The binder covers a surface of helices, loops and a little strand on a Knr4/Smi1-like domain-containing protein from Bacillota, where hydrophobic side chains lie among polar and acidic ones.

Target sequence: MELLTIDQIISIIEEETLGIDSEIREGIVLNQTELPVSELDRLKKQLQIQDLDAIFRKYILAYNWGQVGFLSYQFGYEDGTSLTWLINRNLEYNDYSTLQKRGLIIIANGNPYTILLDCQFGAVYALDAEMTYDEKIWLAPDFLVFVRAMGTTQSAVWKGCESDFIHLMTRIGHASSLIFWQSLVGVYD

The binder is a nanobody, with three variable loops called CDR1, CDR2 and CDR3.

Starting sequence: QVQLQESGGGLVQAGGSLRLSCAASGRTYGIPIMGWFRQAPGKEREFVAAVRMIGGSTYYADSVKGRFTISRDNAKNTVFLQMNSLKPEDTAVYYCAGMRAFRDPRLSDSYSYWGKGTQVTVSS

Predicted structure:
Amino acid sequence: MELLTIDQIISIIEEETLGIDSEIREGIVLNQTELPVSELDRLKKQLQIQDLDAIFRKYILAYNWGQVGFLSYQFGYEDGTSLTWLINRNLEYNDYSTLQKRGLIIIANGNPYTILLDCQFGAVYALDAEMTYDEKIWLAPDFLVFVRAMGTTQSAVWKGCESDFIHLMTRIGHASSLIFWQSLVGVYD
Amino acid sequence: QVQLQESGGGLVQAGGSLRLSCAASGRTYGIPIMGWFRQAPGKEREFVAAVRMIGGSTYYADSVKGRFTISRDNAKNTVFLQMNSLKPEDTAVYYCAGMRAFRDPRLSDSYSYWGKGTQVTVSS
């Protein structure tokens, strides 16, 4: 098993959700879009970000993330025709000043983790309410690898291949991140 | 293992209201949708309502739209079904259900986890 490409993830979502009403599929189907670069300028200004990882810049503009989620994790929960959802999520966070000082932004939420991205280097982390920021769990080297891993997890659950996915993540990921991936596939019973 | 526990059922007169609760316990990570089904004696189990646990999108069977409201507690993997304007035909055992991965919320086969059910009886 290898990490799926975004195109493969999109194809699998379309196959698995065929025949479901569009209103119910909303936020599961990853739709291509072309947000203007001015949205990145607005994001950087509002969140006081000096630099954004190039991979994050490319992919955050290329798809509508506003209502998209994988399994129990959600990027946005509202209209994704702008980056307003991303700006608001960070500004509404109680500890936003610490995130800003550390060069981190929230890119997704789920149970139990908040998903953070390092603005300068693009690494993706998980943080729960009981952790300090130094205890955050590394998940992926960049946004693209993170999205591919999340989509591959969802495909593995749909196809009943959870063990093969965990084996893959043991091979390519950090040992410390396995608790996140195991929790995501639901292999506790 | 995920365990689902329903509560709040009982006897109520037609036109009345009941609020059902379903608490998920155990390892509850990765439940994208929770929902309610019901089964009257001698009938097939039918879909009532469902909610996405993240994002909050809802879906209802036509027979309950405008009368029933599904909601969730965003911290605790708990869902509620507020049932108003109850009719005798709403009499059934109500089951809470949860998914492992997103599938059609109207289909019972989409759900992997099931509660034991709670009886709702609506008298005329």
């Amino acid at each position: 098993m290898e990490l799926l490409t975004i195109d493969q993830i999109i194809s699998i979502i379309e196959e698995e959700t065929l025949g479901i009403d569009s209103e119910i599929r909303e936020g599961i189907v990853l739709n291509q879009t072309e947000l203007p670069v001015s949205e990145l300028d607005r994001l950087k200004k509002q969140l006081q970000i000096q630099d954004l990882d190039a991979i994050f810049r490319k992919y955050i503009l290329a798809y509508n993330w506003g209502q998209v989620g994988f399994l129990s994790y959600q990027f946005g929960y509202e209209d994704g025709t702008s980056l307003t959802w991303l700006i608001n999520r960070n500004l509404e966070y109680n500890d936003y000043s610490t995130l800003q000082k550390r060069g981190l932004i929230i890119i997704a939420n789920g149970n139990p983790y908040t998903i953070l991205l390092d603005c300068q280097f693009g690494a993706v982390y998980a943080l729960d309410a009981e952790m300090t920021y130094d205890e955050k769990i590394w998940l992926a080297p960049d946004f693209l690898v993170f999205v591919r891993a999340m989509g591959t997890t969802q495909s593995a659950v749909w196809k009943g291949c959870e063990s093969d996915f965990i084996h893959l993540m043991t091979r390519i990921g950090h040992a410390s991140s396995l608790i996140f991936w195991q929790s995501l596939v639901g292999v506790y019973d | 293992q995920v365990q689902l526990q329903e509560s709040g059922g009982g006897l109520v007169q037609a036109g009345g209201s009941l609020r059902l609760s379903c608490a998920a316990s155990g390892r509850t990570y990765g439940i994208p949708i929770m929902g309610w089904f019901r089964q009257a004696p001698g009938k097939e189990r039918e879909f009532v309502a469902a909610v996405r646990m993240i994002g909050g999108s809802t879906y209802y069977a036509d027979s309950v739209k405008g009368r029933f409201t599904i909601s969730r507690d965003n911290a605790k993997n708990t869902v509620f079904l507020q049932m108003n304007s109850l009719k005798p035909e709403d009499t059934a055992v109500y089951y809470c259900a949860g998914m492992r991965a997103f599938r059609d919320p109207r289909l019972s086969d989409s759900y992997s986890y099931w509660g034991k059910g709670t009886q709702v009886t609506v008298s005329s």

Numbering is sequential along each chain. All structures and effects of sequence changes here are inferred by computer prediction, not measured. Each variant is made from, and compared with, the baseline: the best design so far.

Problem: What does R106N do in the binder's CDR3?

Solution: Predicted binding is essentially unchanged, and the baseline stays. The arginine forms a salt bridge with target D21, whereas asparagine only grazes target I24. That charge pair appears dispensable.

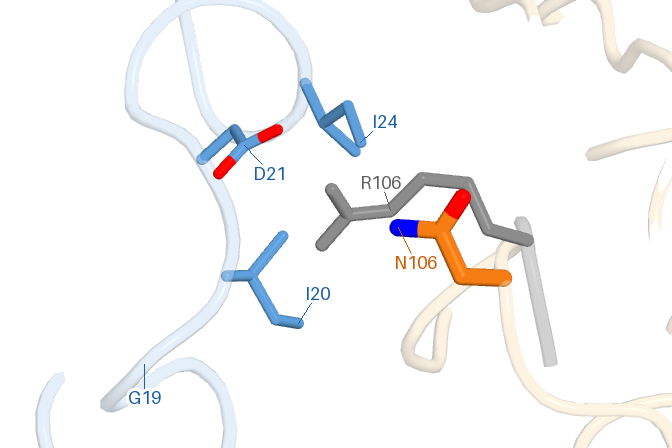
R106N near target D21 and I24, with the old side chain gray, the new one orange and target residues blue. Only one of the repeated predictions is pictured each time, with dashes for its possible hydrogen bonds; the description keeps to bonds found in a majority of the models.

Problem: How does Y59F, in CDR2, compare?

Solution: It ranks about level and is not kept. Either ring rests against target I24, so the tyrosine hydroxyl seems to add little. Elsewhere, binder R52 gains a hydrogen bond to the backbone of target Q67.

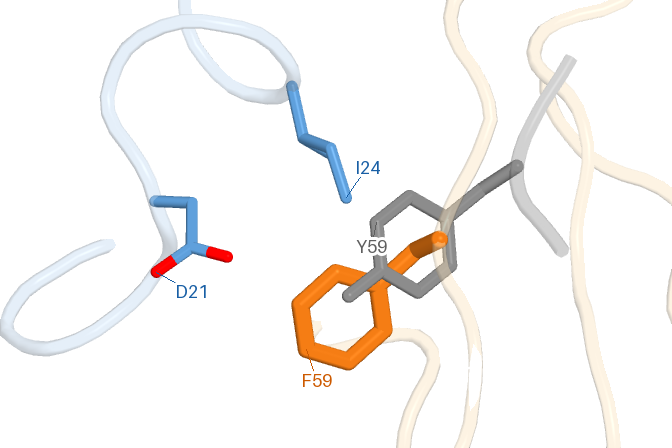
Y59F with target D21 and I24.

Problem: What follows from R52N, also in CDR2?

Solution: The variant is expected to be a weaker binder and is dropped. Arginine hydrogen-bonds to target Q74 and the backbone of target E26. With asparagine, the nanobody has no reliable placement, perhaps because the shorter side chain cannot span those partners.

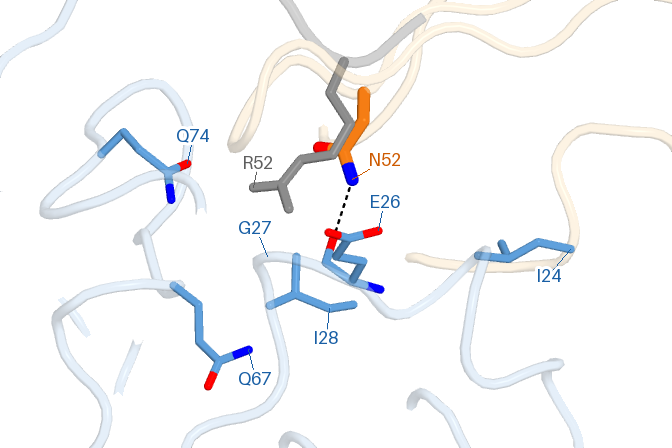
R52N amid target E26, G27 and Q74.

Problem: How does R103W fare in CDR3?

Solution: It comes out far behind in the prediction, so arginine stays. R103 lies against target W158 and hydrogen-bonds to its backbone. Tryptophan leaves the binding position uncertain. A flexible, positive side chain may suit this edge of an acidic surface better than a rigid ring.

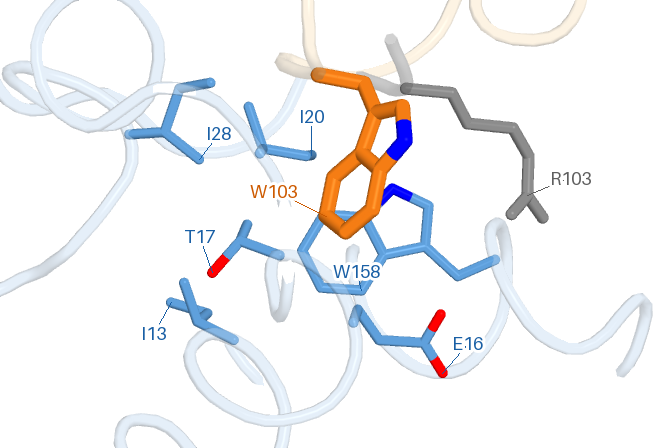
R103W near target E16 and W158.

Problem: What is the effect of F102S, next door?

Solution: Predicted binding is reduced, and the replacement is discarded. Phenylalanine nestles against target I24 and I28 while its backbone hydrogen-bonds to target W158. Serine yields no trustworthy complex, plausibly because it is too small and polar to cover those isoleucines.

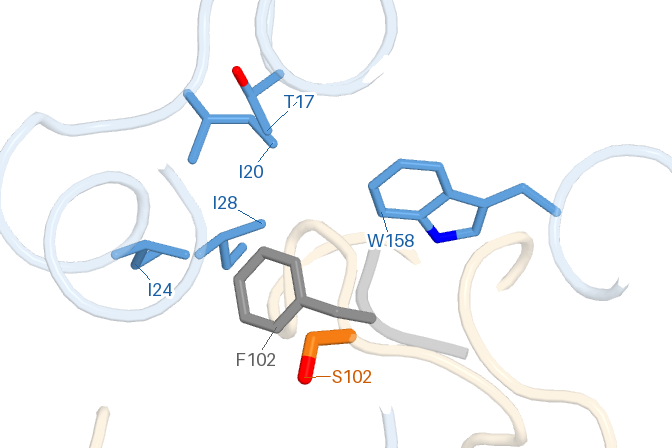
F102S with target I24, I28 and W158.

Problem: And D104F, in the same loop?

Solution: This variant ranks much worse and is set aside. Aspartate sits against target I20, which might seem to invite a hydrophobic residue, yet phenylalanine gives no dependable arrangement. The ring may crowd the site, or aspartate may help shape the loop.

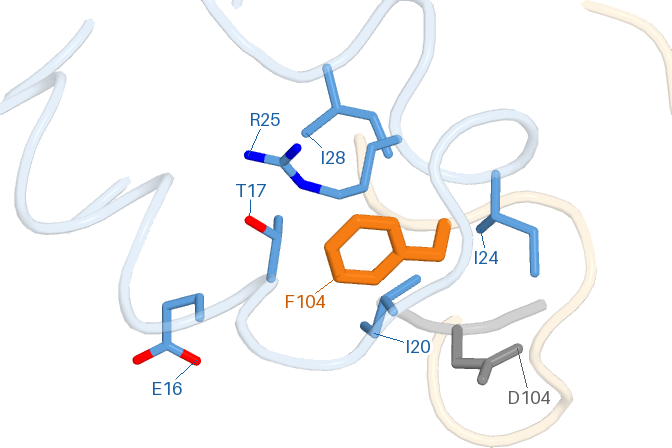
D104F near target I20 and I24.

Problem: What happens with G30N in CDR1?

Solution: It is predicted to bind more tightly and becomes the baseline. Glycine only brushes target S72. Asparagine hydrogen-bonds to S72 and to the backbone of target L184, and also leans on that leucine. A small amide seems to fit these polar groups, although binder Y29 loses contact with target P112.

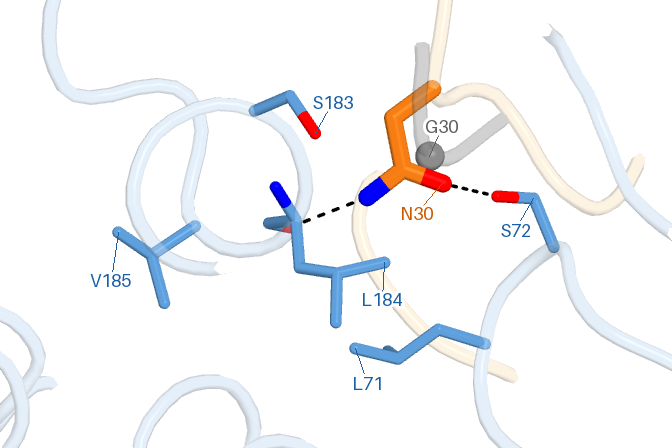
G30N beside target S72 and L184.

Problem: How does R52T+F102W, spanning CDR2 and CDR3, perform?

Solution: The pair ranks worse and is not carried forward. In the baseline, binder R52 bonds to the backbone of target E26, and binder F102 contacts target T17, I24 and I28. The variant cannot be placed reliably. Threonine may be too short or tryptophan too large, but their effects cannot be separated.

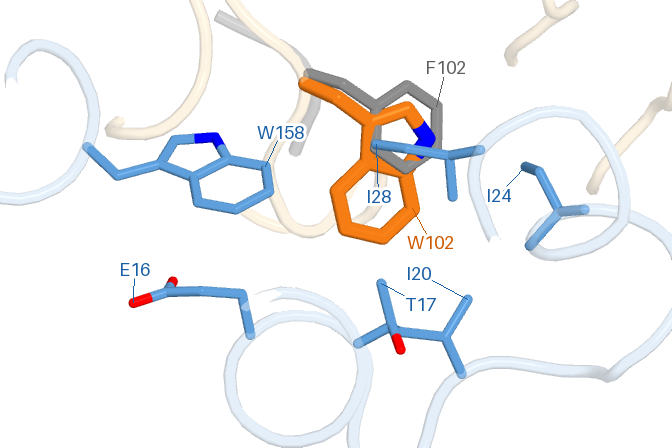
F102W with target T17, I24 and I28.

Problem: What about F102I alone?

Solution: It is predicted to bind more weakly, so phenylalanine remains. Isoleucine keeps the contact with target I28 and the backbone hydrogen bond to target W158, but loses target T17 and I24. Hydrophobicity alone seems insufficient without the ring's reach.

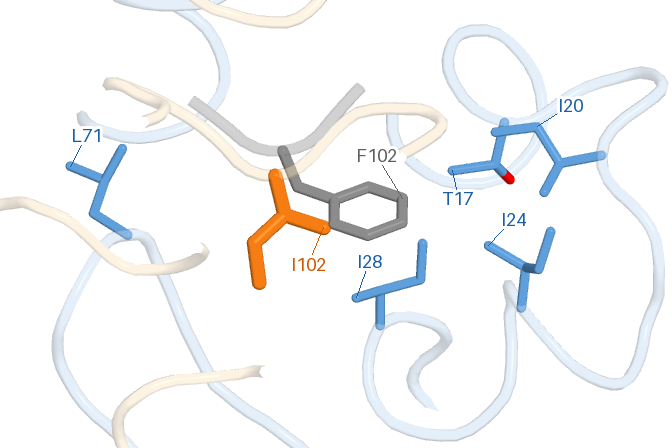
F102I with target T17, I24 and I28.

Problem: What does I54Q change in CDR2?

Solution: Predicted binding is improved, making this the new baseline. Isoleucine touches target Q74, Y77 and G110. Glutamine stays against Q74 and G110, reaches target N109 and hydrogen-bonds to Y77, suggesting that this polar patch prefers a polar partner. Among other shifts, binder N74 gains a backbone hydrogen bond to target N111, while binder R103 loses its packing against target W158.

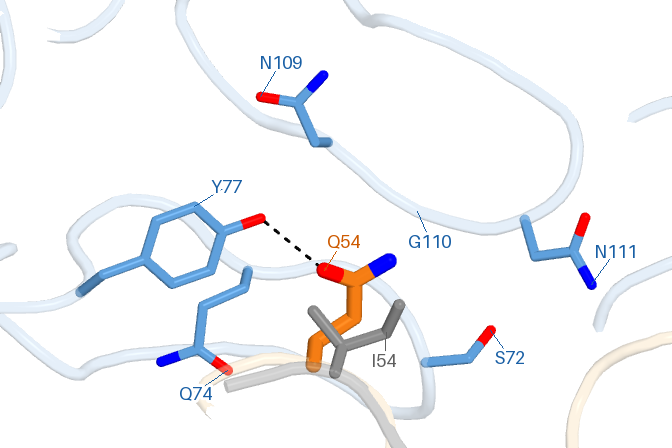
I54Q among target Q74, Y77, N109 and G110.

Problem: Where does N30K, in CDR1, leave the design?

Solution: Far behind in the prediction, so it is dropped. Asparagine fits against target L71 and L184 and hydrogen-bonds to S72 and the L184 backbone. With lysine, no convincing complex emerges. Its length or charge may be hard to accommodate here.

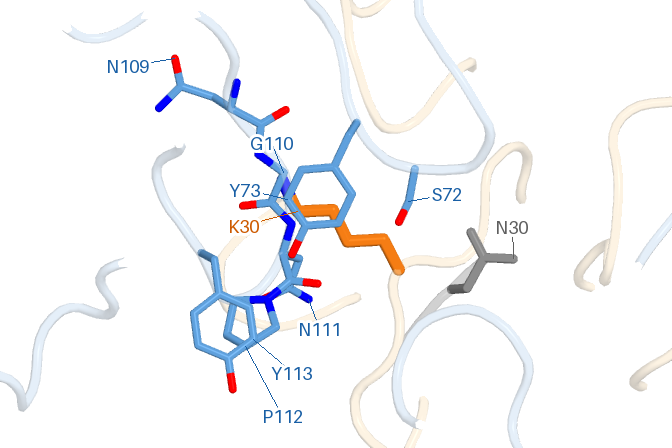
N30K, laid onto the earlier design's pose, near target S72, N111 and P112.

Problem: What results from T28V+N30D in that loop?

Solution: The variant is expected to be a weaker binder, and the baseline holds. Threonine skims target S183 and Y188, while valine makes no lasting contact. Aspartate loses asparagine's hydrogen bonds and only brushes target S72, S183, L184 and G186. Its side chain cannot donate to a backbone carbonyl, which could matter, but neither replacement is tested alone.

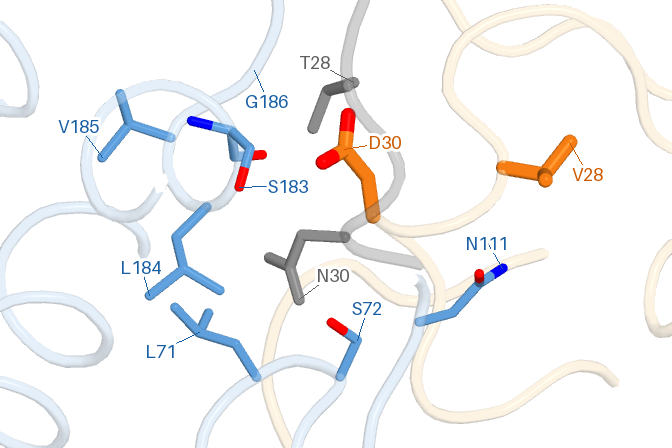
N30D and T28V near target S72, S183 and L184.

Problem: How does F102V rank in CDR3?

Solution: It ranks worse and is not adopted. Like isoleucine, valine retains target I28 and the backbone bond to target W158 but lets go of I24. Again, the ring's breadth appears to matter.

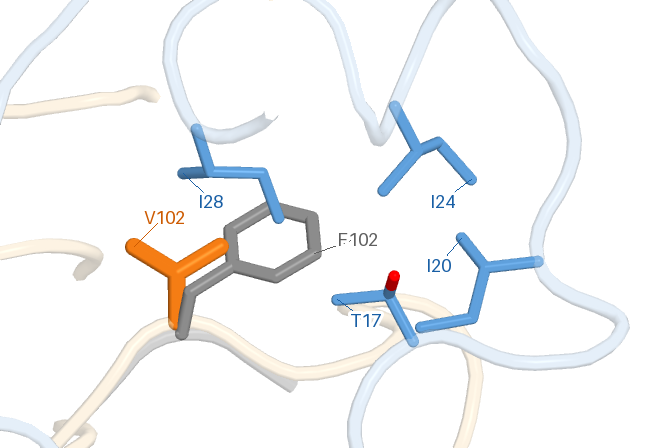
F102V with target I24 and I28.

Problem: What comes of Y111W, further along CDR3?

Solution: It comes out ahead in the prediction and becomes the baseline. Neither residue touches the target consistently. Binder R103 regains its packing against target W158, and binder N30 meets target G186 but loses its hydrogen bonds to S72 and L184. These contacts do not explain the gain, which may be indirect.

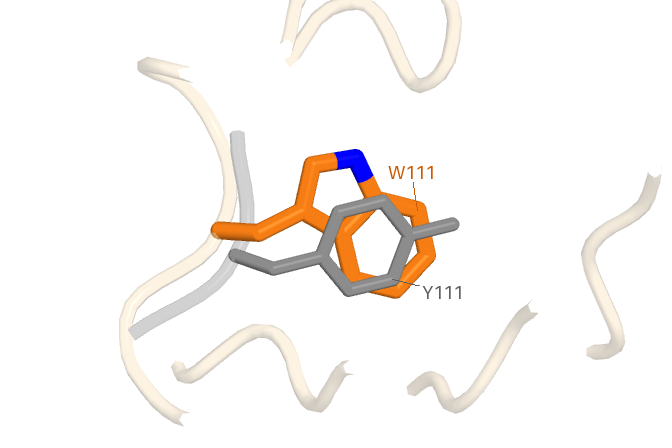
Y111W, with no target residue close enough to draw.

Problem: What does P32A+S57K do across CDR1 and CDR2?

Solution: The pair is expected to be a stronger binder and is kept. Proline rests on target L71, while alanine contacts both L71 and S72. Serine has no stable contact, and lysine just reaches target E23, E26, G27 and Q67. Elsewhere, binder F102 loses contact with target T17. A freer CDR1 backbone or a positive charge near glutamates could help, but neither replacement can be credited individually.

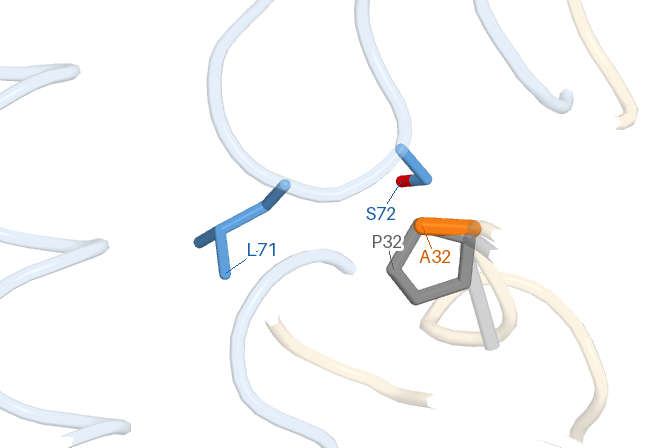
P32A beside target L71 and S72.

The best design overall carries G30N+P32A+I54Q+S57K+Y111W. It ranks far better than the start, and its interface is predicted with confidence.

Final sequence: QVQLQESGGGLVQAGGSLRLSCAASGRTYNIAIMGWFRQAPGKEREFVAAVRMQGGKTYYADSVKGRFTISRDNAKNTVFLQMNSLKPEDTAVYYCAGMRAFRDPRLSDSWSYWGKGTQVTVSS

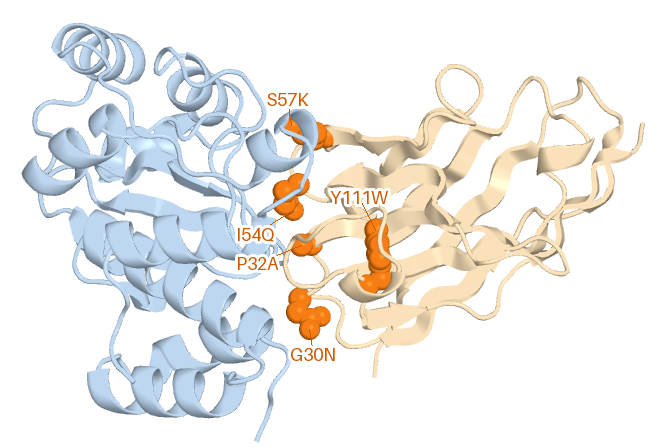
The final complex, with the target pale blue, the binder pale orange and side chains that differ from the start as orange spheres.

Against this target, the predictions favor a CDR3 with phenylalanine at binder position 102, covering target I24 and I28. Beside it they favor arginine at 103, which in the final design lies on target W158 and forms a salt bridge with E16, and aspartate at 104. Binder R100 pairs with target E162, though it is never varied. In CDR2, they favor long polar side chains: arginine at 52, reaching target Q74 and the backbone around E26 and G27, and glutamine at 54, bonding to target Y77.

In CDR1, the untested binder Y29 rests on target N111, P112 and S183. Asparagine is preferred at binder position 30, although its hydrogen bonds do not persist into the final design. Tryptophan at 111 is favored for unclear reasons, and alanine at 32 and lysine at 57 are supported only as a pair. Positions 59 and 106 tolerate the replacements tried.

The predictions argue against shortening binder residue 52, shrinking 102, putting large aromatic rings at 103 or 104, and placing lysine, or possibly aspartate, at 30.